Substitutions in a minibinder directed at a BrnT family toxin

The target was a BrnT family toxin from Eggerthellaceae, with the sequence: MRFEYDQAKSKANLEKHGIDFEEGQRLWGDRNYIQFLVRCRGEERHGILARYGGAVWLAVITYRGSRTRIISIRKATAKEVSIYDKANNR

The starting binder had the sequence: NNDLEERLKLAMDVPGDVDDEDPALWSRFVIAPFAVREALLDILEAGEELERTGSEEARRRYEEAIRNLRELIERIKREFRERGYEIEFDIQV

Predicted starting complex, target first:
């Protein structure tokens, strides 16, 4: 999988959420990640719930041709963690 | 039921602009379709059991599952509308 992202947004994400988009690519190493499709007028968005480094994270992405564009990453809320666990029968 | 989960495709359609970095909005975008997906899986499972058995119990479970999905979608749409969003679900099996 090939990734792209805005460098300034990646640095802002690190400051705000404790992870930049380079490190955030490791979320796709979770074999149990779950994906949600939201269609906004003009562009598809996907939410990714994935476990990394002992925490569950929510990534917002879009696909650009063969590349995956990372828009934002944050730690999952308690409700989102429960969704991740339930989807994976935990 | 893993086969049902793999065949079920669910998307949420939101007209208008969306703030990709709004944590509360994206939490709703995760919670709502997950709940709808779970209700849809209940319907599909009950429908397969009804088709296999033809039993009155399976029929009642199927009909109840359909009512539950309908009520859930109405509730979700109301909650989004209260926040200024009109949403639709696109469901493919």

All structures and changes in binding were computed, not measured.

The first candidate carried M12Y and F34Y. Binder M12 had formed backbone hydrogen bonds with target L37 and R39, while F34 lay against target I83 and K86. Predicted binding worsened sharply, so the starting design remained the incumbent, the best design so far. Both tyrosines kept these contacts, leaving the loss largely unexplained.

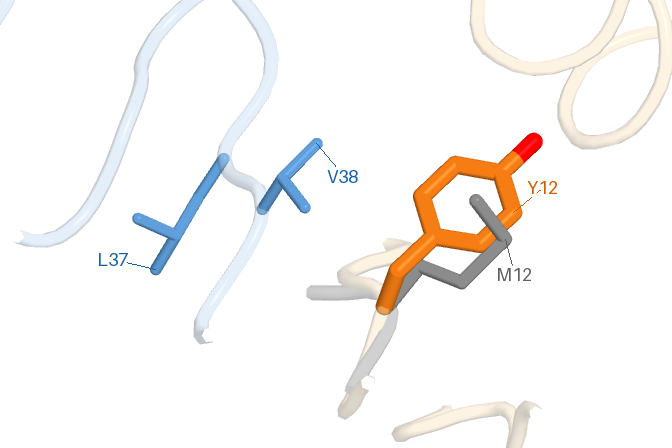
M12Y beside target L37 and V38, with the old side chain gray, the new one orange and target residues blue. Here and below, any dashes link polar atoms that lie close in one sampled model; some don't hold up in repeat predictions, and the text doesn't count them.

A11V, D13E and V30F altered a contact with target L37, a salt bridge to R39 and packing against F36, L58 and I83, respectively. The candidate was predicted to bind far less strongly than the incumbent. F30 reached target V38, H46 and G47, but hydrogen bonds to target L37 and S72 disappeared, suggesting that added bulk disturbed the fit.

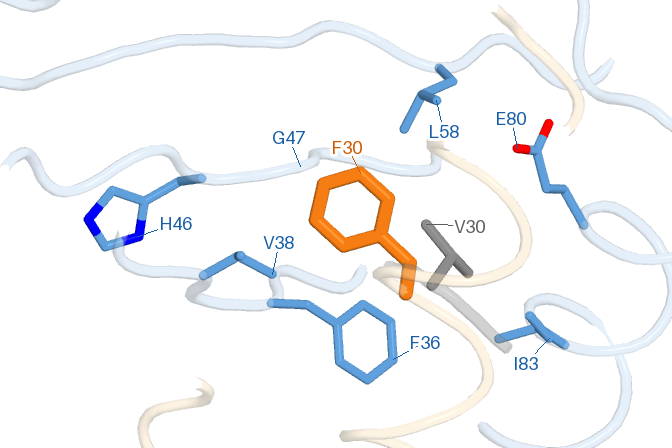
V30F among target F36, V38, H46, G47 and L58.

G16A changed a loop glycine that grazed target C40 and R41, and F34H replaced the ring against target I83 and K86. The variant was modelled as a much weaker binder. It had no reliable pose; lost backbone freedom or a more polar ring may have been responsible.

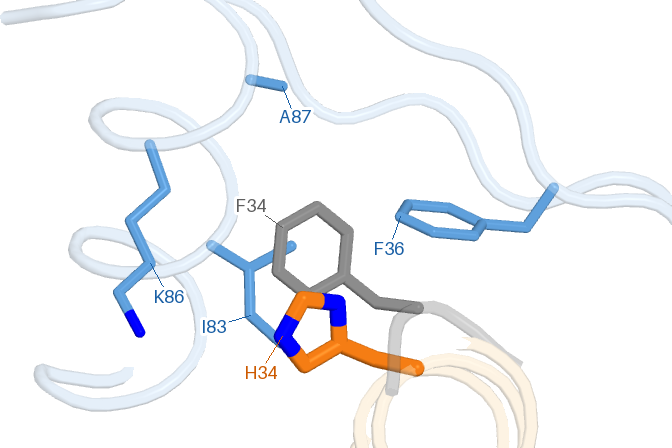
F34H near target F36, I83, K86 and A87.

D20Q and S27K replaced an aspartate paired with target R45 and a serine hydrogen-bonded to target E80. The predicted outlook was strongly negative. The binder could not be placed confidently, perhaps because neutral glutamine cannot sustain a salt bridge.

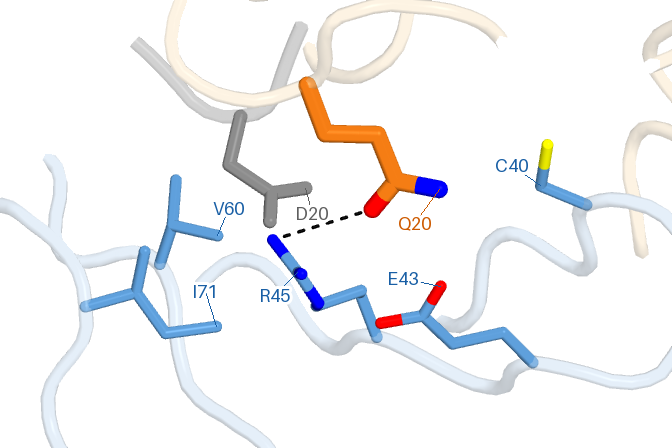
D20Q near target R45, V60 and I71.

Next came E21P, P23E and P33A. Binder P23 had contacted target R74, whereas E21 only brushed target K9, I71 and S72, and P33 target F36. Computed binding worsened. E23 gained target K16 and H17, but the binder shifted and M12 lost its backbone bonds to target L37 and R39, which probably outweighed the gains.

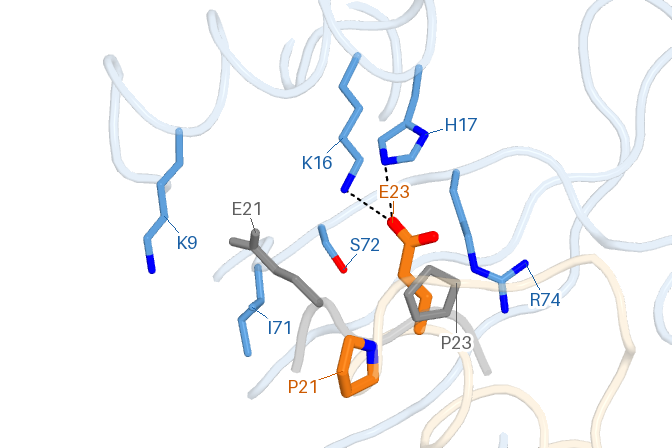
P23E and E21P near target K9, K16, H17 and R74.

P23F, F29Y and V30I enlarged helical residues touching target R74, V38 and the patch around F36, respectively. This candidate was expected to bind far more weakly than the incumbent. No dependable pose emerged to show which substitution was at fault.

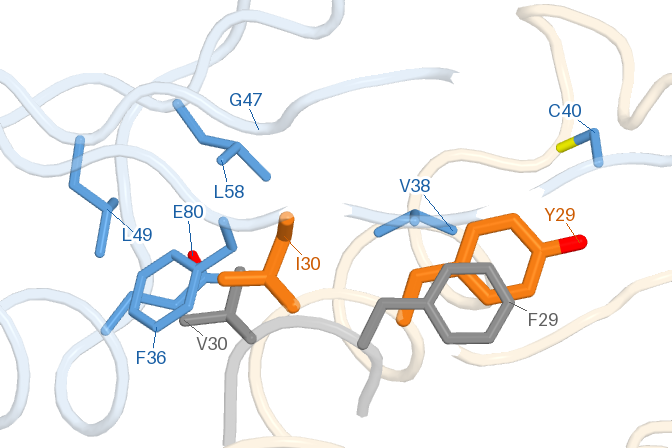
V30I and F29Y near target F36, V38 and L58.

V14W, at a residue whose backbone bonded to target R39 and R41, was paired with V30I beside target F36, L58 and I83. The result was a much weaker predicted binder. Its placement was uncertain, though tryptophan may have been too large for the paired strand.

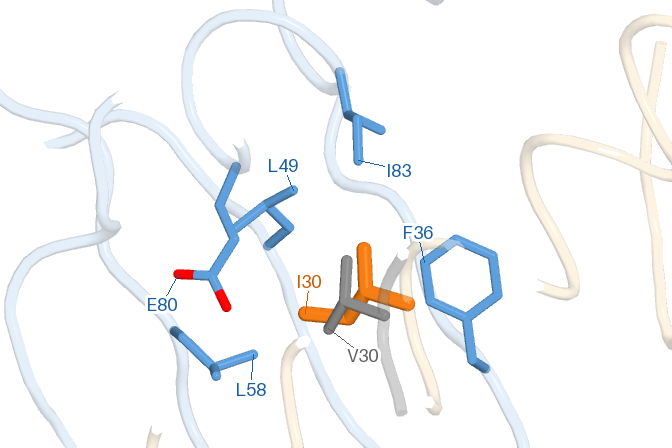
V30I near target F36, L58 and I83.

P15E, E21D and E38K changed a proline resting on target R41 and two glutamates at the fringe, near target I71 and K86. The binding outlook was likely neutral, and the incumbent stood. Neither E15 nor K38 held a steady contact, suggesting that these positions contributed little in this design.

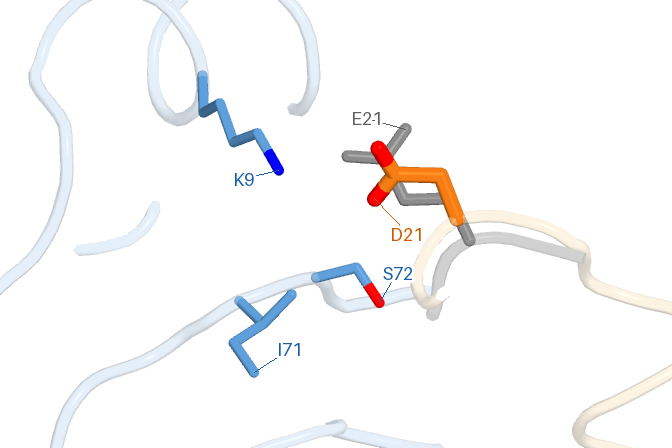
E21D near target K9, I71 and S72.

V14W and V30M again replaced the valines along target R39 and against target F36, L58 and I83. Predicted binding fell steeply. Without a trustworthy pose, crowding by either larger side chain remained only a possibility.

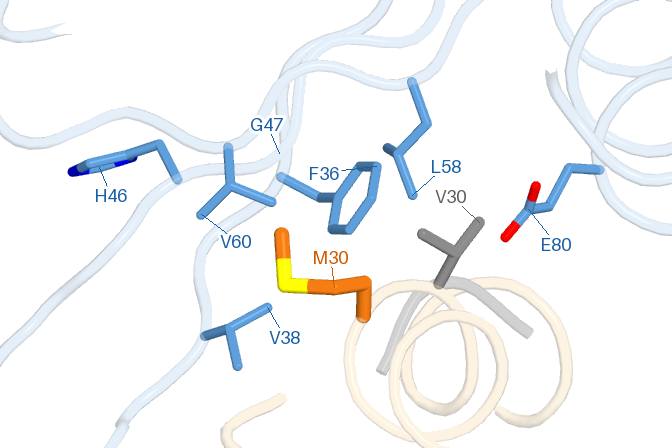
V30M near target F36, V38, L58 and V60.

D13F and F34L replaced the salt-bridge partner of target R39 and the ring on target I83 and K86. The variant was computed to bind far less strongly. F13 still touched target R39, but L34 met target F36 and L49 in place of K86, and the binder moved. Losing the backbone bond to target L37 and the packing of binder D20 on target R45 and V60 plausibly mattered.

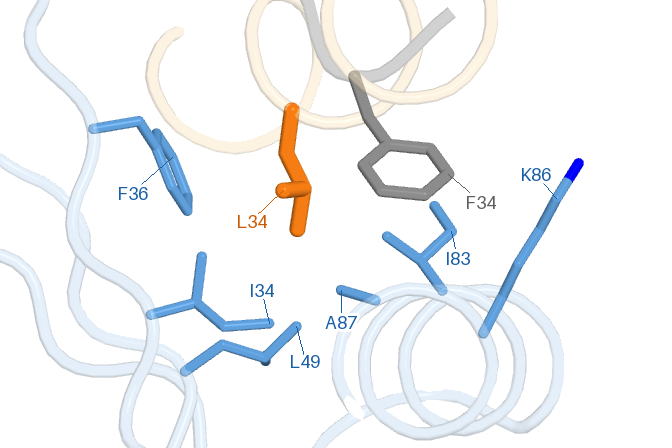
F34L among target F36, L49, I83 and K86.

F29L and V30I altered residues on target V38 and on F36, L58 and I83, while E56P lay outside the interface. The candidate was predicted to be about as effective as the incumbent and was not retained. L29 kept target V38, suggesting that an aromatic ring was dispensable there, and I30 exchanged target I83 for G47.

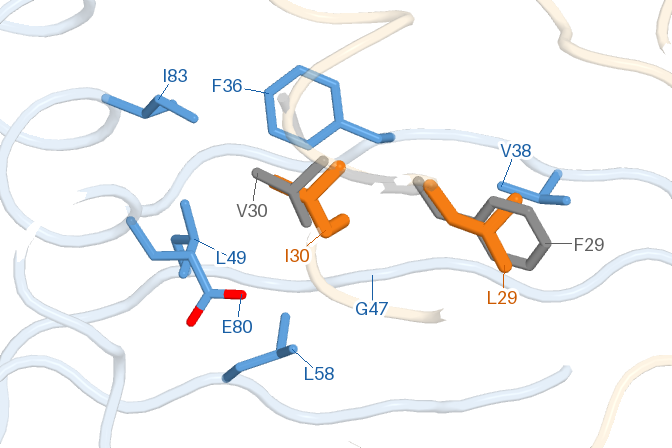
V30I and F29L near target F36, V38, G47 and L58.

V30I, on the same hydrophobic patch, was then combined with Y85Q, at a loop position with no steady target contact. The outlook for binding was likely positive, and this candidate became the incumbent. I30 added target G47 while keeping all three earlier partners, and binder E38 and L41 engaged target R90. One extra carbon may have filled the patch better, although the mixed results with V30I and the presence of Y85Q prevented assigning credit.

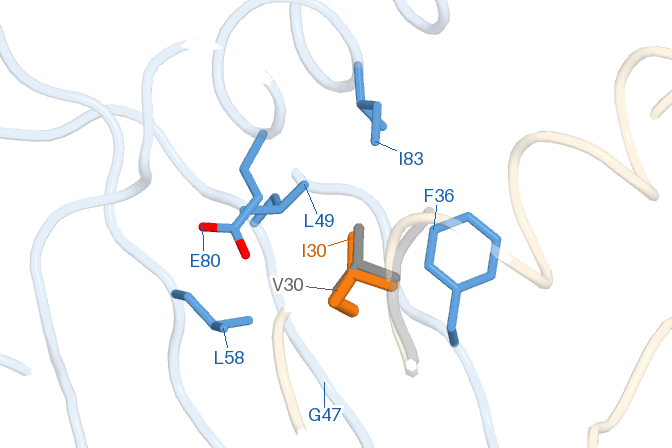
V30I among target F36, G47, L58 and I83.

On this background, N2Q changed a residue away from the target and G16T the glycine in the loop near target R41. Modelled binding deteriorated greatly. No pose was reliable, as with the candidate containing G16A, hinting that the loop needed the flexibility of glycine.

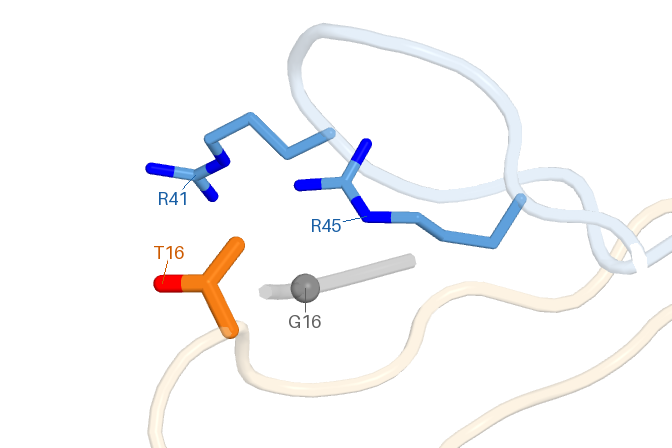
G16T, laid onto the earlier design's pose, near target R41 and R45.

P23L and R37Q replaced the proline on target R74 and an arginine skimming target F36 and A87. The variant was predicted to bind less strongly than the incumbent. L23 preserved the proline's contacts and Q37 grazed target R90. Binder W26 lost target H46, at most a partial explanation.

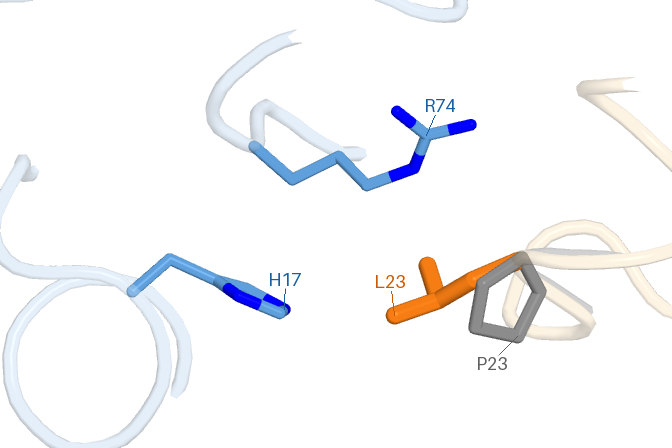
P23L near target H17 and R74.

R37N altered the same arginine, and E38A removed a glutamate paired with target R90. This gave a far weaker binder in the prediction. Its position was unresolved, but losing the salt bridge and introducing asparagine, a poor helix former, could both have contributed.

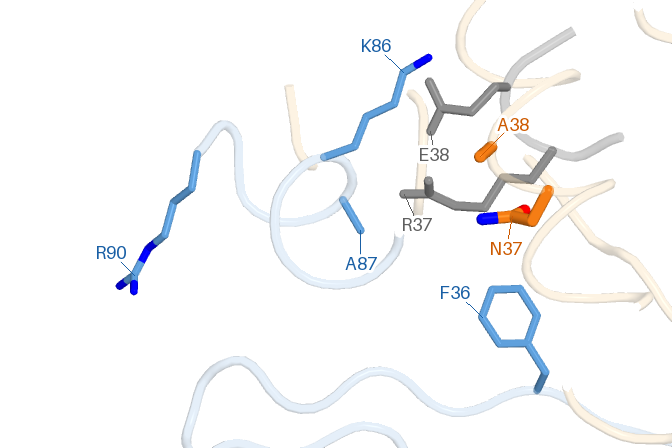
E38A and R37N near target F36, K86, A87 and R90.

V18R, I31L and E45K changed residues contacting target C40, target K79 and I83, and target R90, respectively. The computed outlook was decidedly negative. L31 kept its partners, but R18 and K45 made no steady contact. A nonpolar contact and a salt bridge were thus lost, and the lysine may have repelled target R90.

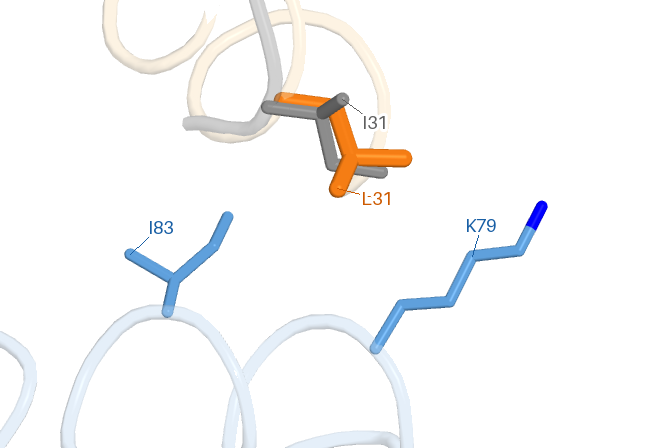
I31L against target K79 and I83.

V14Q and F34Q replaced the valine bonded through its backbone to target R39 and the ring now covering target F36, I83, K86 and A87. Predicted binding dropped markedly. No confident arrangement was found; a polar amide would presumably cover this largely nonpolar surface poorly.

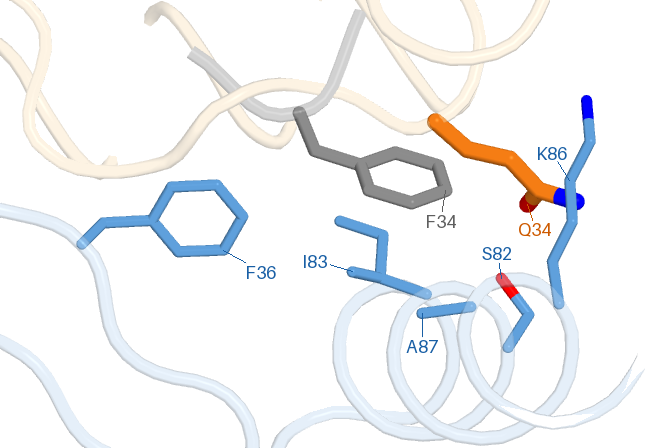
F34Q, laid onto the earlier design's pose, near target F36, I83, K86 and A87.

D13N neutralized an aspartate paired with target R39, and L72T changed a helical residue without a steady target contact. The candidate was predicted to bind more strongly and became the incumbent. N13 still lay against target R39, and binder D20 regained contacts with target V60 and S72 that had lapsed with V30I and Y85Q. The salt bridge at position 13 thus seemed dispensable, though neither substitution was tested alone.

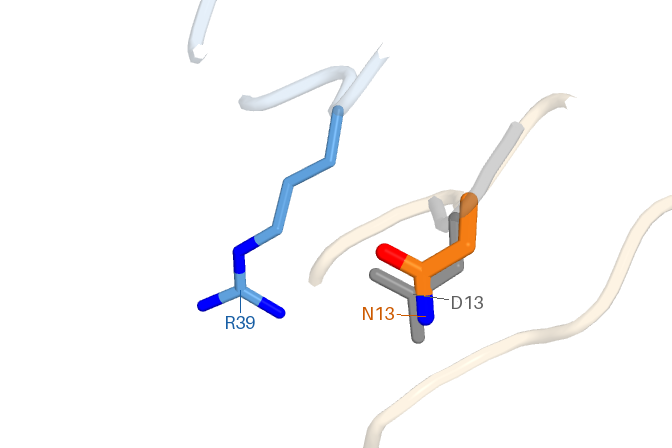
D13N beside target R39.

P23E and P33Q replaced prolines touching target R74 and F36, while L40V changed a residue outside the interface. The variant was a stronger predicted binder and was kept. Q33 retained target F36 and added a hydrogen bond to the backbone of target L37; E23 stayed against target R74 without the former backbone bond. The new bond may have helped tie the helix to the target strand, but its effect was not isolated.

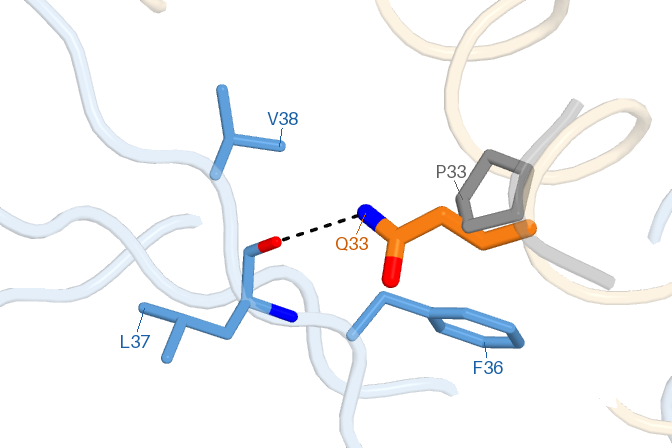
P33Q beside target F36, L37 and V38.

This last candidate was the best overall and was predicted to bind far better than the starting design. It carried D13N, P23E, V30I, P33Q, L40V, L72T and Y85Q, giving the sequence: NNDLEERLKLAMNVPGDVDDEDEALWSRFIIAQFAVREAVLDILEAGEELERTGSEEARRRYEEAIRNLRETIERIKREFRERGQEIEFDIQV

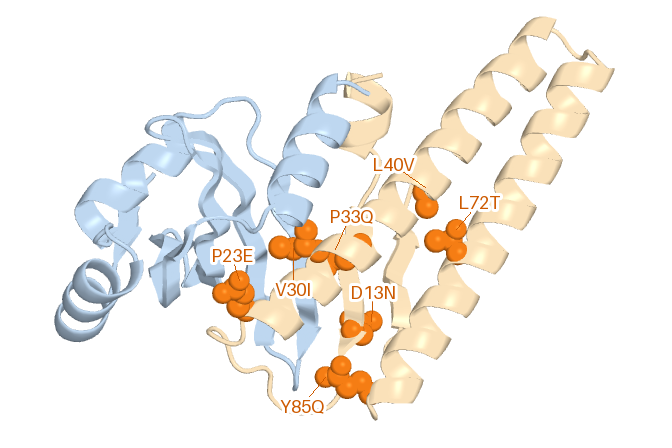
The final complex, with the target pale blue, the binder pale orange and side chains that differ from the start as orange spheres.

Overall, the predictions favored a binder strand whose backbone at M12 and V14 paired with target L37 and R39, followed by a loop that kept G16, placed nonpolar V18 on target C40 and offered acidic D20 to target R45. In the helix they favored hydrophobic side chains: W26 over target V38 and V60, phenylalanine or leucine at 29, isoleucines at 30 and 31, and phenylalanine at 34 against target I83. Polar residues bordered this core, with Q33 bonded to the target backbone, D17 paired with target R41, D90 with target R39, and E38, D42 and E45 with target R90.

The predictions disfavored candidates that replaced binder V14, G16, D20 or F34, put phenylalanine or methionine at 30, or removed an acid already paired with target R90. Because every candidate combined substitutions, these preferences remained inferences about individual positions.